# Tuning a minibinder against a DUF4325 protein

The target is a DUF4325 domain-containing protein from Sphingobacteriaceae.

Target sequence: MLINNDFEMKINVIDILKSPNASLHDDGLMIYEEVKKQFKSAEPNDIEIDFSAIKRCSTLFLNASFGKLLAEYGEETVRKYIHPIGYNQILTFMDKYNDMWDNVINRDNYQAYREEAFA

Starting minibinder: PITFSDIDPAVLDRYLDGGIEAASDRGIEDPNELVDFVARFILIRLGRLTQENIDSMVRELYEDLGYPPPQ

The two are predicted to dock like this:
């Protein structure tokens, strides 16, 4: 019997995608589904999402992966437990990641503002 | 012909990301159509739209996006 084996889980993005380029919507969904499979919301655990060996990452990928997790679990849960690591070699990763967060967090406010501005 | 290594990395990243997003906004799901769209998107913005460059960029993109290359 295993107890307390839910400390940290690591997902190697290259192992899931079988490709060094995280570019497509379906690529993002593969990561989303893998995280969802390993994440225990009743007993939250840290999950490291390791981008080692990934050369490129798209906004579309990030929206379909972390964006979907953020919409499902909320800002506090994702920020606390779900950690991208190993991405220093990916150009503009943090810019795209932060943009994804801003878009999801502000979706209701953005939608309302846009409708007022163009009414 | 131009390849990914010939393009400034920041420029390539911007045009590649923008091209993929633009294709998605248009509902382009077919791999061949997607690759052709993104190749032309990049080359138009670089001012390098020639058939030789399209063929080269298409080859790069099939590999980059993980699609089987065309015959």
């Amino acid at each position: 019997m295993l107890i307390n084996n839910d400390f940290e889980m690591k997902i190697n993005v290259i192992d899931i995608l079988k490709s060094p380029n995280a570019s497509l919507h379906d690529d993002g969904l593969m990561i989303y589904e893998e995280v969802k499979k390993q994440f225990k919301s009743a007993e939250p655990n840290d999950i490291e999402i390791d981008f080692s060996a990934i050369k490129r990452c798209s906004t579309l990928f990030l929206n379909a992966s972390f964006g979907k997790l953020l919409a499902e679990y909320g800002e506090e849960t994702v920020r606390k437990y779900i950690h991208p690591i190993g991405y220093n070699q990916i150009l503009t990763f943090m810019d795209k990641y932060n943009d994804m967060w801003d878009n999801v967090i502000n979706r209701d406010n953005y939608q309302a503002y846009r409708e007022e501005a163009f009414a | 012909p131009i390849t990914f290594s010939d393009i400034d990395p920041a420029v390539l990243d911007r045009y590649l990301d923008g091209g993929i997003e633009a294709a998605s906004d248009r509902g382009i799901e077919d791999p061949n159509e997607l690759v052709d769209f993104v190749a032309r998107f990049i080359l138009i913005r670089l001012g390098r739209l020639t058939q030789e460059n399209i063929d080269s960029m298409v080859r790069e993109l099939y590999e980059d996006l993980g699609y089987p290359p065309p015959q």

Nothing here was measured in a lab: the structures and the effects on binding are all computed predictions.

## 1. What does D13N+L65A do to the starting design?

Result: Predicted binding is greatly reduced, so the starting design remains the template, the best design so far on which each step builds.

On the binder's first helix, D13 rests against target L91, hydrogen-bonds to target T92 and forms a salt bridge with target K96. On its third helix, L65 lies against target L24. The variant cannot be placed reliably on the target, so its contacts are unknown. Either losing the charge or shortening the leucine could be responsible.

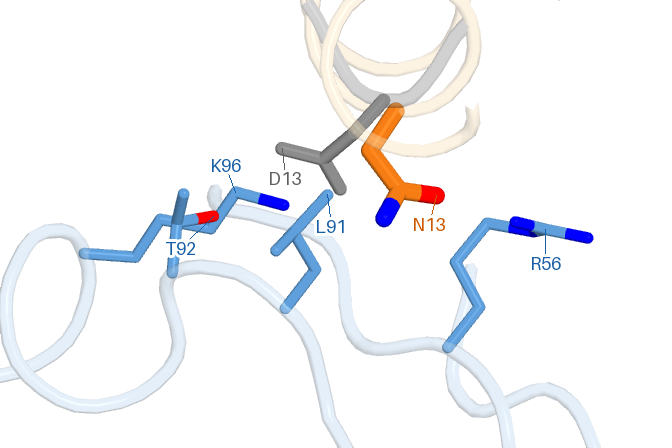
D13N laid onto the template's pose near target L91, T92 and K96, with the old side chain gray, the new one orange and target residues blue. Dashes in these pictures mark polar contacts in a single prediction; the discussion ignores those that don't recur across predictions.

## 2. How does E21M fare?

Result: Predicted affinity rises, and E21M enters the template.

The glutamate, on binder helix 1, only grazes target T59. Methionine settles against both T59 and L60 of the target. A flexible, nonpolar side chain probably suits the threonine methyl group and the neighboring leucine better than a carboxylate, which prefers to stay in water.

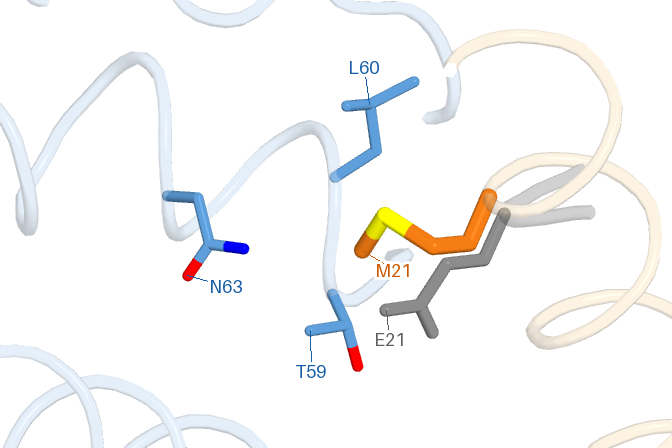
E21M beside target T59, L60 and N63.

## 3. What comes of I20M+L65V?

Result: The variant is expected to be a weaker binder and is set aside.

Binder I20, on helix 1, sits against target L60, which methionine only brushes. Binder position 65 moves the other way: its leucine just skims target S23 in this template, whereas valine meets target L24. One contact loosens as another forms, and the cost cannot be assigned to either mutation.

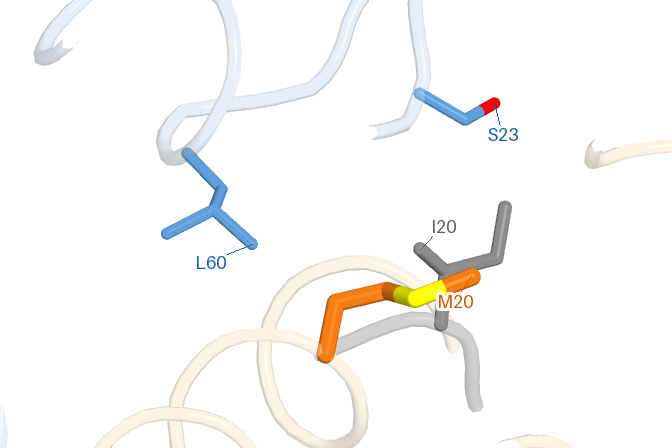
I20M near target S23 and L60.

## 4. What does D13N do alone?

Result: Predicted affinity falls steeply, and the template keeps D13.

Asparagine still touches target L91 and hydrogen-bonds to target T92, but the salt bridge to target K96 becomes a hydrogen bond, and the binder shifts on the target. The two side chains are nearly the same size, which suggests that the negative charge matters. This mutation could be enough to explain step 1.

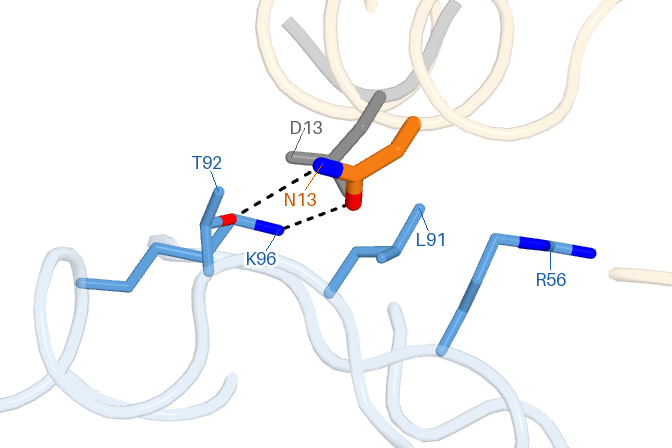
D13N among target R56, L91, T92 and K96.

## 5. What is the effect of D13V?

Result: D13V is predicted to be strongly deleterious and is not kept.

No dependable model of the complex emerges. Valine might in principle suit target L91, but it can replace neither the aspartate's hydrogen bond to target T92 nor its salt bridge with target K96. A nonpolar side chain seems insufficient here.

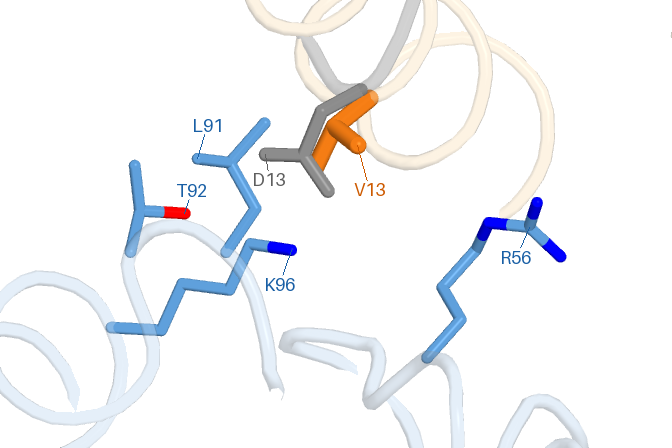
D13V laid onto the template's pose by target L91, T92 and K96.

## 6. How does the design respond to D64T?

Result: Predicted binding is essentially unchanged, and the template stays as it is.

On binder helix 3, D64 forms a salt bridge with target R56 and a backbone hydrogen bond to target N21. Threonine makes only glancing contact with target N21, S23 and R56. The contacts do not explain why this costs so little, though salt bridges exposed to water often contribute less than a structure suggests.

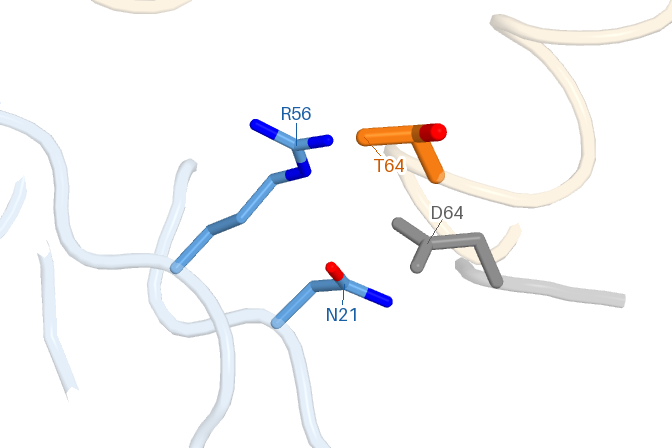
D64T next to target N21 and R56.

## 7. What happens when D13E+D64E lengthens two acids?

Result: The pair is predicted to impair binding severely, so both aspartates stay.

Binder E13 keeps the contact with target L91 and the salt bridge to target K96, and even pairs with target R56, but loses the hydrogen bond to target T92. Binder E64 retains its links to target N21 and R56. Given the earlier steps, position 13 is the likelier cause, perhaps because it needs aspartate's reach as well as its charge. Neither glutamate is tested alone, however.

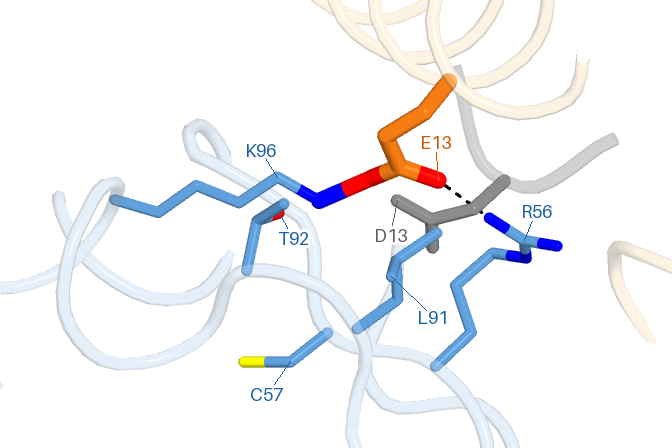
D13E with target R56, L91, T92 and K96.

## 8. Where does A10F+I20S leave the design?

Result: Predicted binding is reduced, and neither mutation is carried forward.

Both sit on binder helix 1. Phenylalanine leans on target L91, which alanine scarcely reaches, while the small, polar serine gives up most of isoleucine's contact with target L60. The loss of hydrophobic bulk at position 20 may outweigh any gain at position 10, but the ring could also be a poor fit.

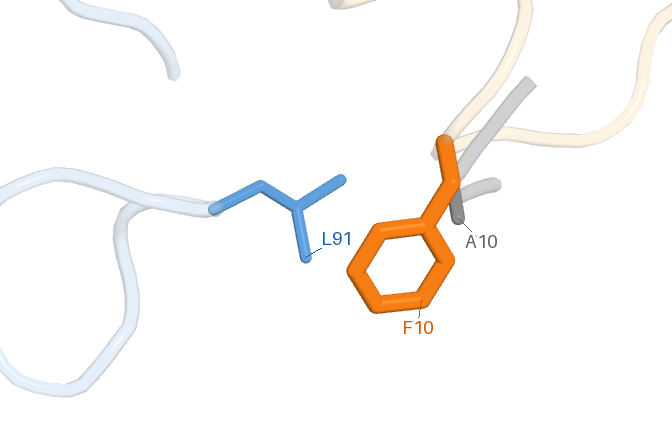
A10F beside target L91.

## 9. What does S24H change?

Result: Predicted binding is improved, and S24H joins E21M in the template.

Serine 24 on binder helix 1 contacts target L60. Histidine preserves that contact and extends to target H25. The ring probably helps by covering surface that serine is too short to reach, while remaining polar enough to tolerate water.

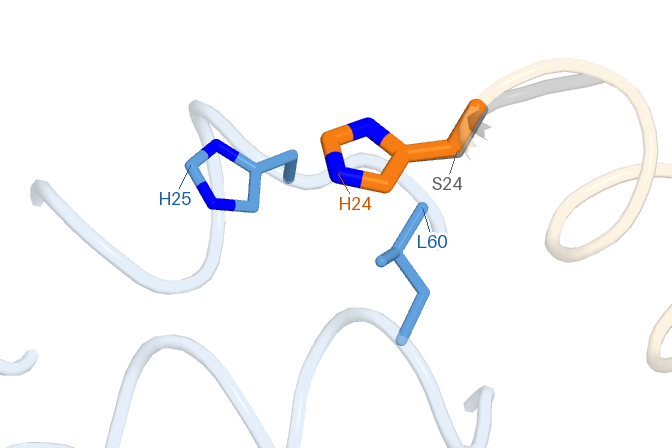
S24H alongside target H25 and L60.

## 10. How does D17T compare with the template?

Result: It is expected to be a far weaker binder, so D17 stays.

From binder helix 1, D17 hydrogen-bonds to both the backbone and the side chain of target T59, and nestles against target S58, T59 and K96. The threonine variant has no trustworthy placement. Its lone hydroxyl probably cannot reproduce the bonding of a carboxylate, and it offers no charge to complement the nearby lysine.

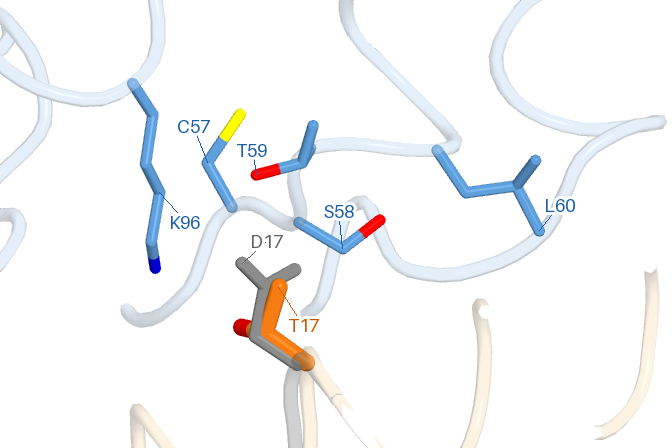
D17T laid onto the template's pose near target S58, T59 and K96.

## 11. What follows from L16R?

Result: Predicted affinity falls, and the mutation is dropped.

L16, on binder helix 1, lies along target R56. Arginine maintains the contact but brings its own positive charge close to the target's, so repulsion plausibly contributes. Elsewhere, binder D64 loses a hydrogen bond to target N21.

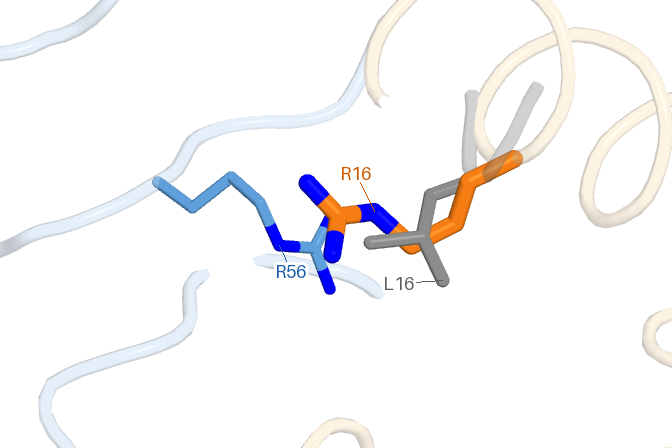
L16R next to target R56.

## 12. What do D17N+D64E do together?

Result: Predicted binding is sharply reduced, leaving the template as it was.

Binder N17 keeps the hydrogen bonds to target T59 and still touches target K96, but no longer fits closely against target S58 and T59. Binder E64 keeps the salt bridge to target R56 and the backbone hydrogen bond to target N21, while losing the side-chain one. Removing a negative charge near the target lysine would fit step 10 as well, although E64 may share the blame.

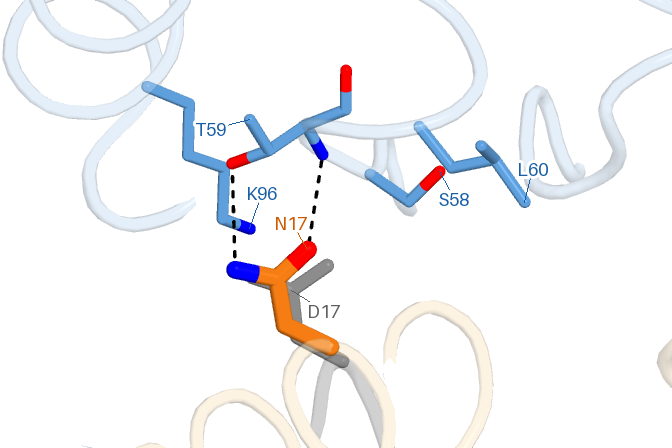
D17N among target S58, T59, L60 and K96.

## 13. What is the outcome of Y67V?

Result: The mutation is predicted to be roughly neutral, and the template retains Y67.

This tyrosine, in a loop near the binder's C-terminus, rests on target L24. Valine makes no lasting contact with the target. The ring's contribution therefore seems small, perhaps because a terminal loop is mobile.

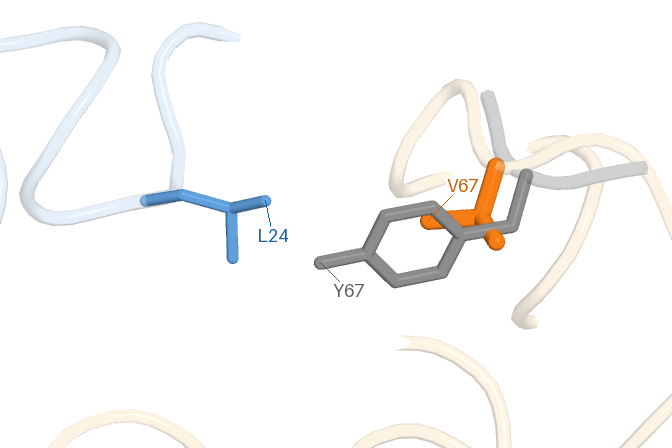
Y67V near target L24.

## 14. How does L16M perform?

Result: L16M is predicted to impair binding and is not adopted.

Like leucine, methionine lies against target R56, and as in step 11, binder D64 loses a hydrogen bond to target N21. Methionine is uncharged, so repulsion cannot explain both results. Leucine's compact, branched shape may hold this part of the interface in place better than a long, flexible chain does.

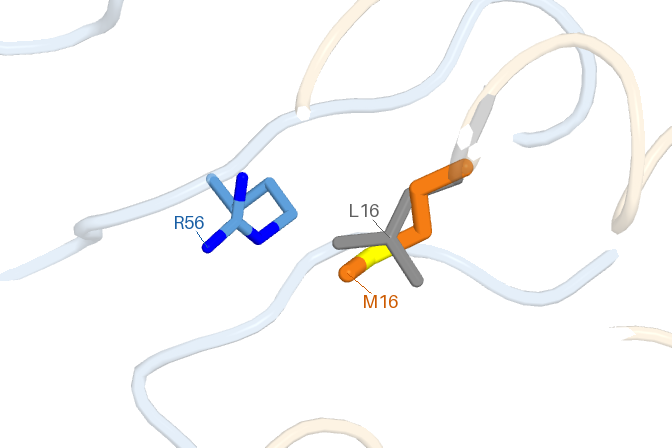
L16M beside target R56.

## 15. What happens with I20L+L34F?

Result: The variant is expected to be a stronger binder, and both mutations enter the template.

Binder I20 contacts target S23 and L60 at this stage, and leucine keeps only the S23 contact. On binder helix 2, phenylalanine 34 sits firmly against target L24, which the old leucine hardly reached. Binder L65 also comes to rest on that target residue.

Better hydrophobic cover of target L24 is a plausible reason, though neither mutation is isolated. The result also cautions against blaming steps 3 and 8 simply on lost contact with target L60.

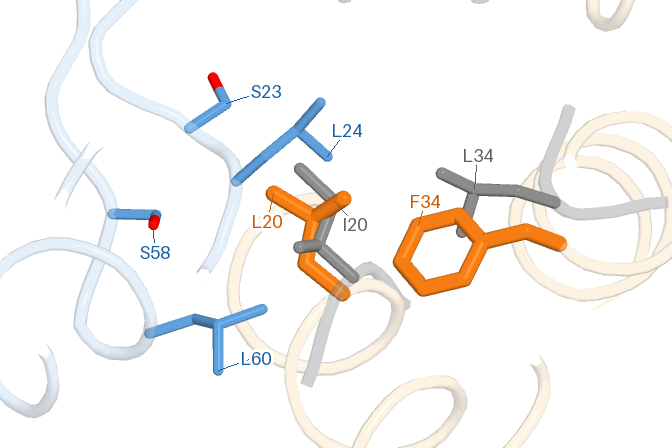
I20L+L34F with target S23, L24, S58 and L60.

## 16. How does A10L+V58A turn out?

Result: The pair is predicted to be beneficial and is carried forward.

Leucine at binder position 10 turns alanine's faint touch on target L91 into a close nonpolar contact. Position 58, on binder helix 3, has no persistent target contact before or after. The leucine is the more visible explanation, but V58A could act through the binder's own fold, so the credit belongs to the pair.

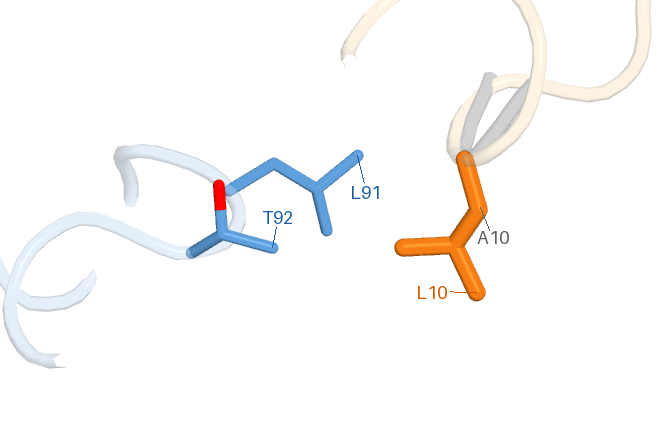
A10L near target L91 and T92.

## 17. What does L16D do?

Result: Predicted affinity falls a long way, and L16 remains.

An acid might seem a natural partner for target R56, yet the variant yields no reliable bound structure. Leucine probably uses the arginine's hydrocarbon stem and flat face as a packing surface, a role that a short, charged aspartate fills poorly.

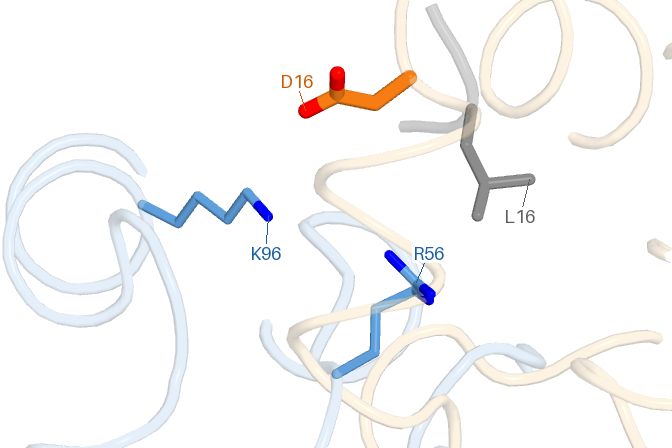
L16D laid onto the template's pose by target R56 and K96.

## 18. What comes of D17T+F34W?

Result: The combination is predicted to be highly deleterious, and neither mutation is kept.

In the template, binder D17 hydrogen-bonds to target T59 and binder F34 covers target L24. The variant's placement is too uncertain to read new contacts from. D17T alone caused a large predicted loss in step 10, so this says little about tryptophan at position 34.

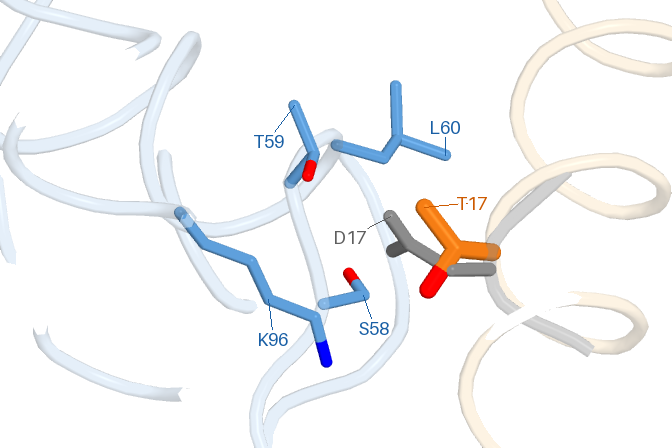
D17T laid onto the template's pose among target S58, T59, L60 and K96.

## The final design

The best design overall comes from step 16 and carries A10L+I20L+E21M+S24H+L34F+V58A. Its predicted binding is greatly improved over the start, and its interface is modelled with confidence.

Final sequence: PITFSDIDPLVLDRYLDGGLMAAHDRGIEDPNEFVDFVARFILIRLGRLTQENIDSMARELYEDLGYPPPQ

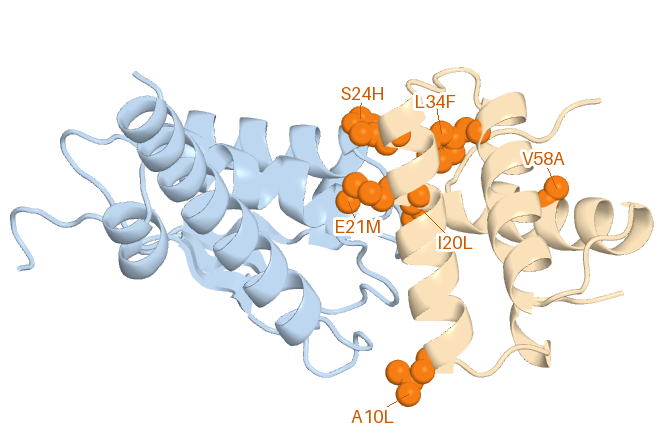
The whole final complex, with the target pale blue, the binder pale orange and side chains that differ from the start as orange spheres.

## What this target wants from a binder

The predictions favor two aspartates on binder helix 1: D13 facing target T92 and K96, and D17 hydrogen-bonded to target T59. Every variant that replaces either fares far worse, even when the substitution looks conservative. Between them, binder position 16 prefers leucine against target R56 over arginine, methionine or aspartate.

Around these anchors, the predictions favor fuller packing. Binder M21 against target T59 and L60, and binder H24 against target H25 and L60, each help as single mutations. Binder L10 on target L91, binder L20 on target S23 and binder F34 on target L24 are supported only as members of paired mutations. Binder D64 and Y67 appear more forgiving, each tolerating the substitution tried alone.

The predictions argue against neutralizing or reshaping the anchoring aspartates, and against putting a charge of either sign at binder position 16.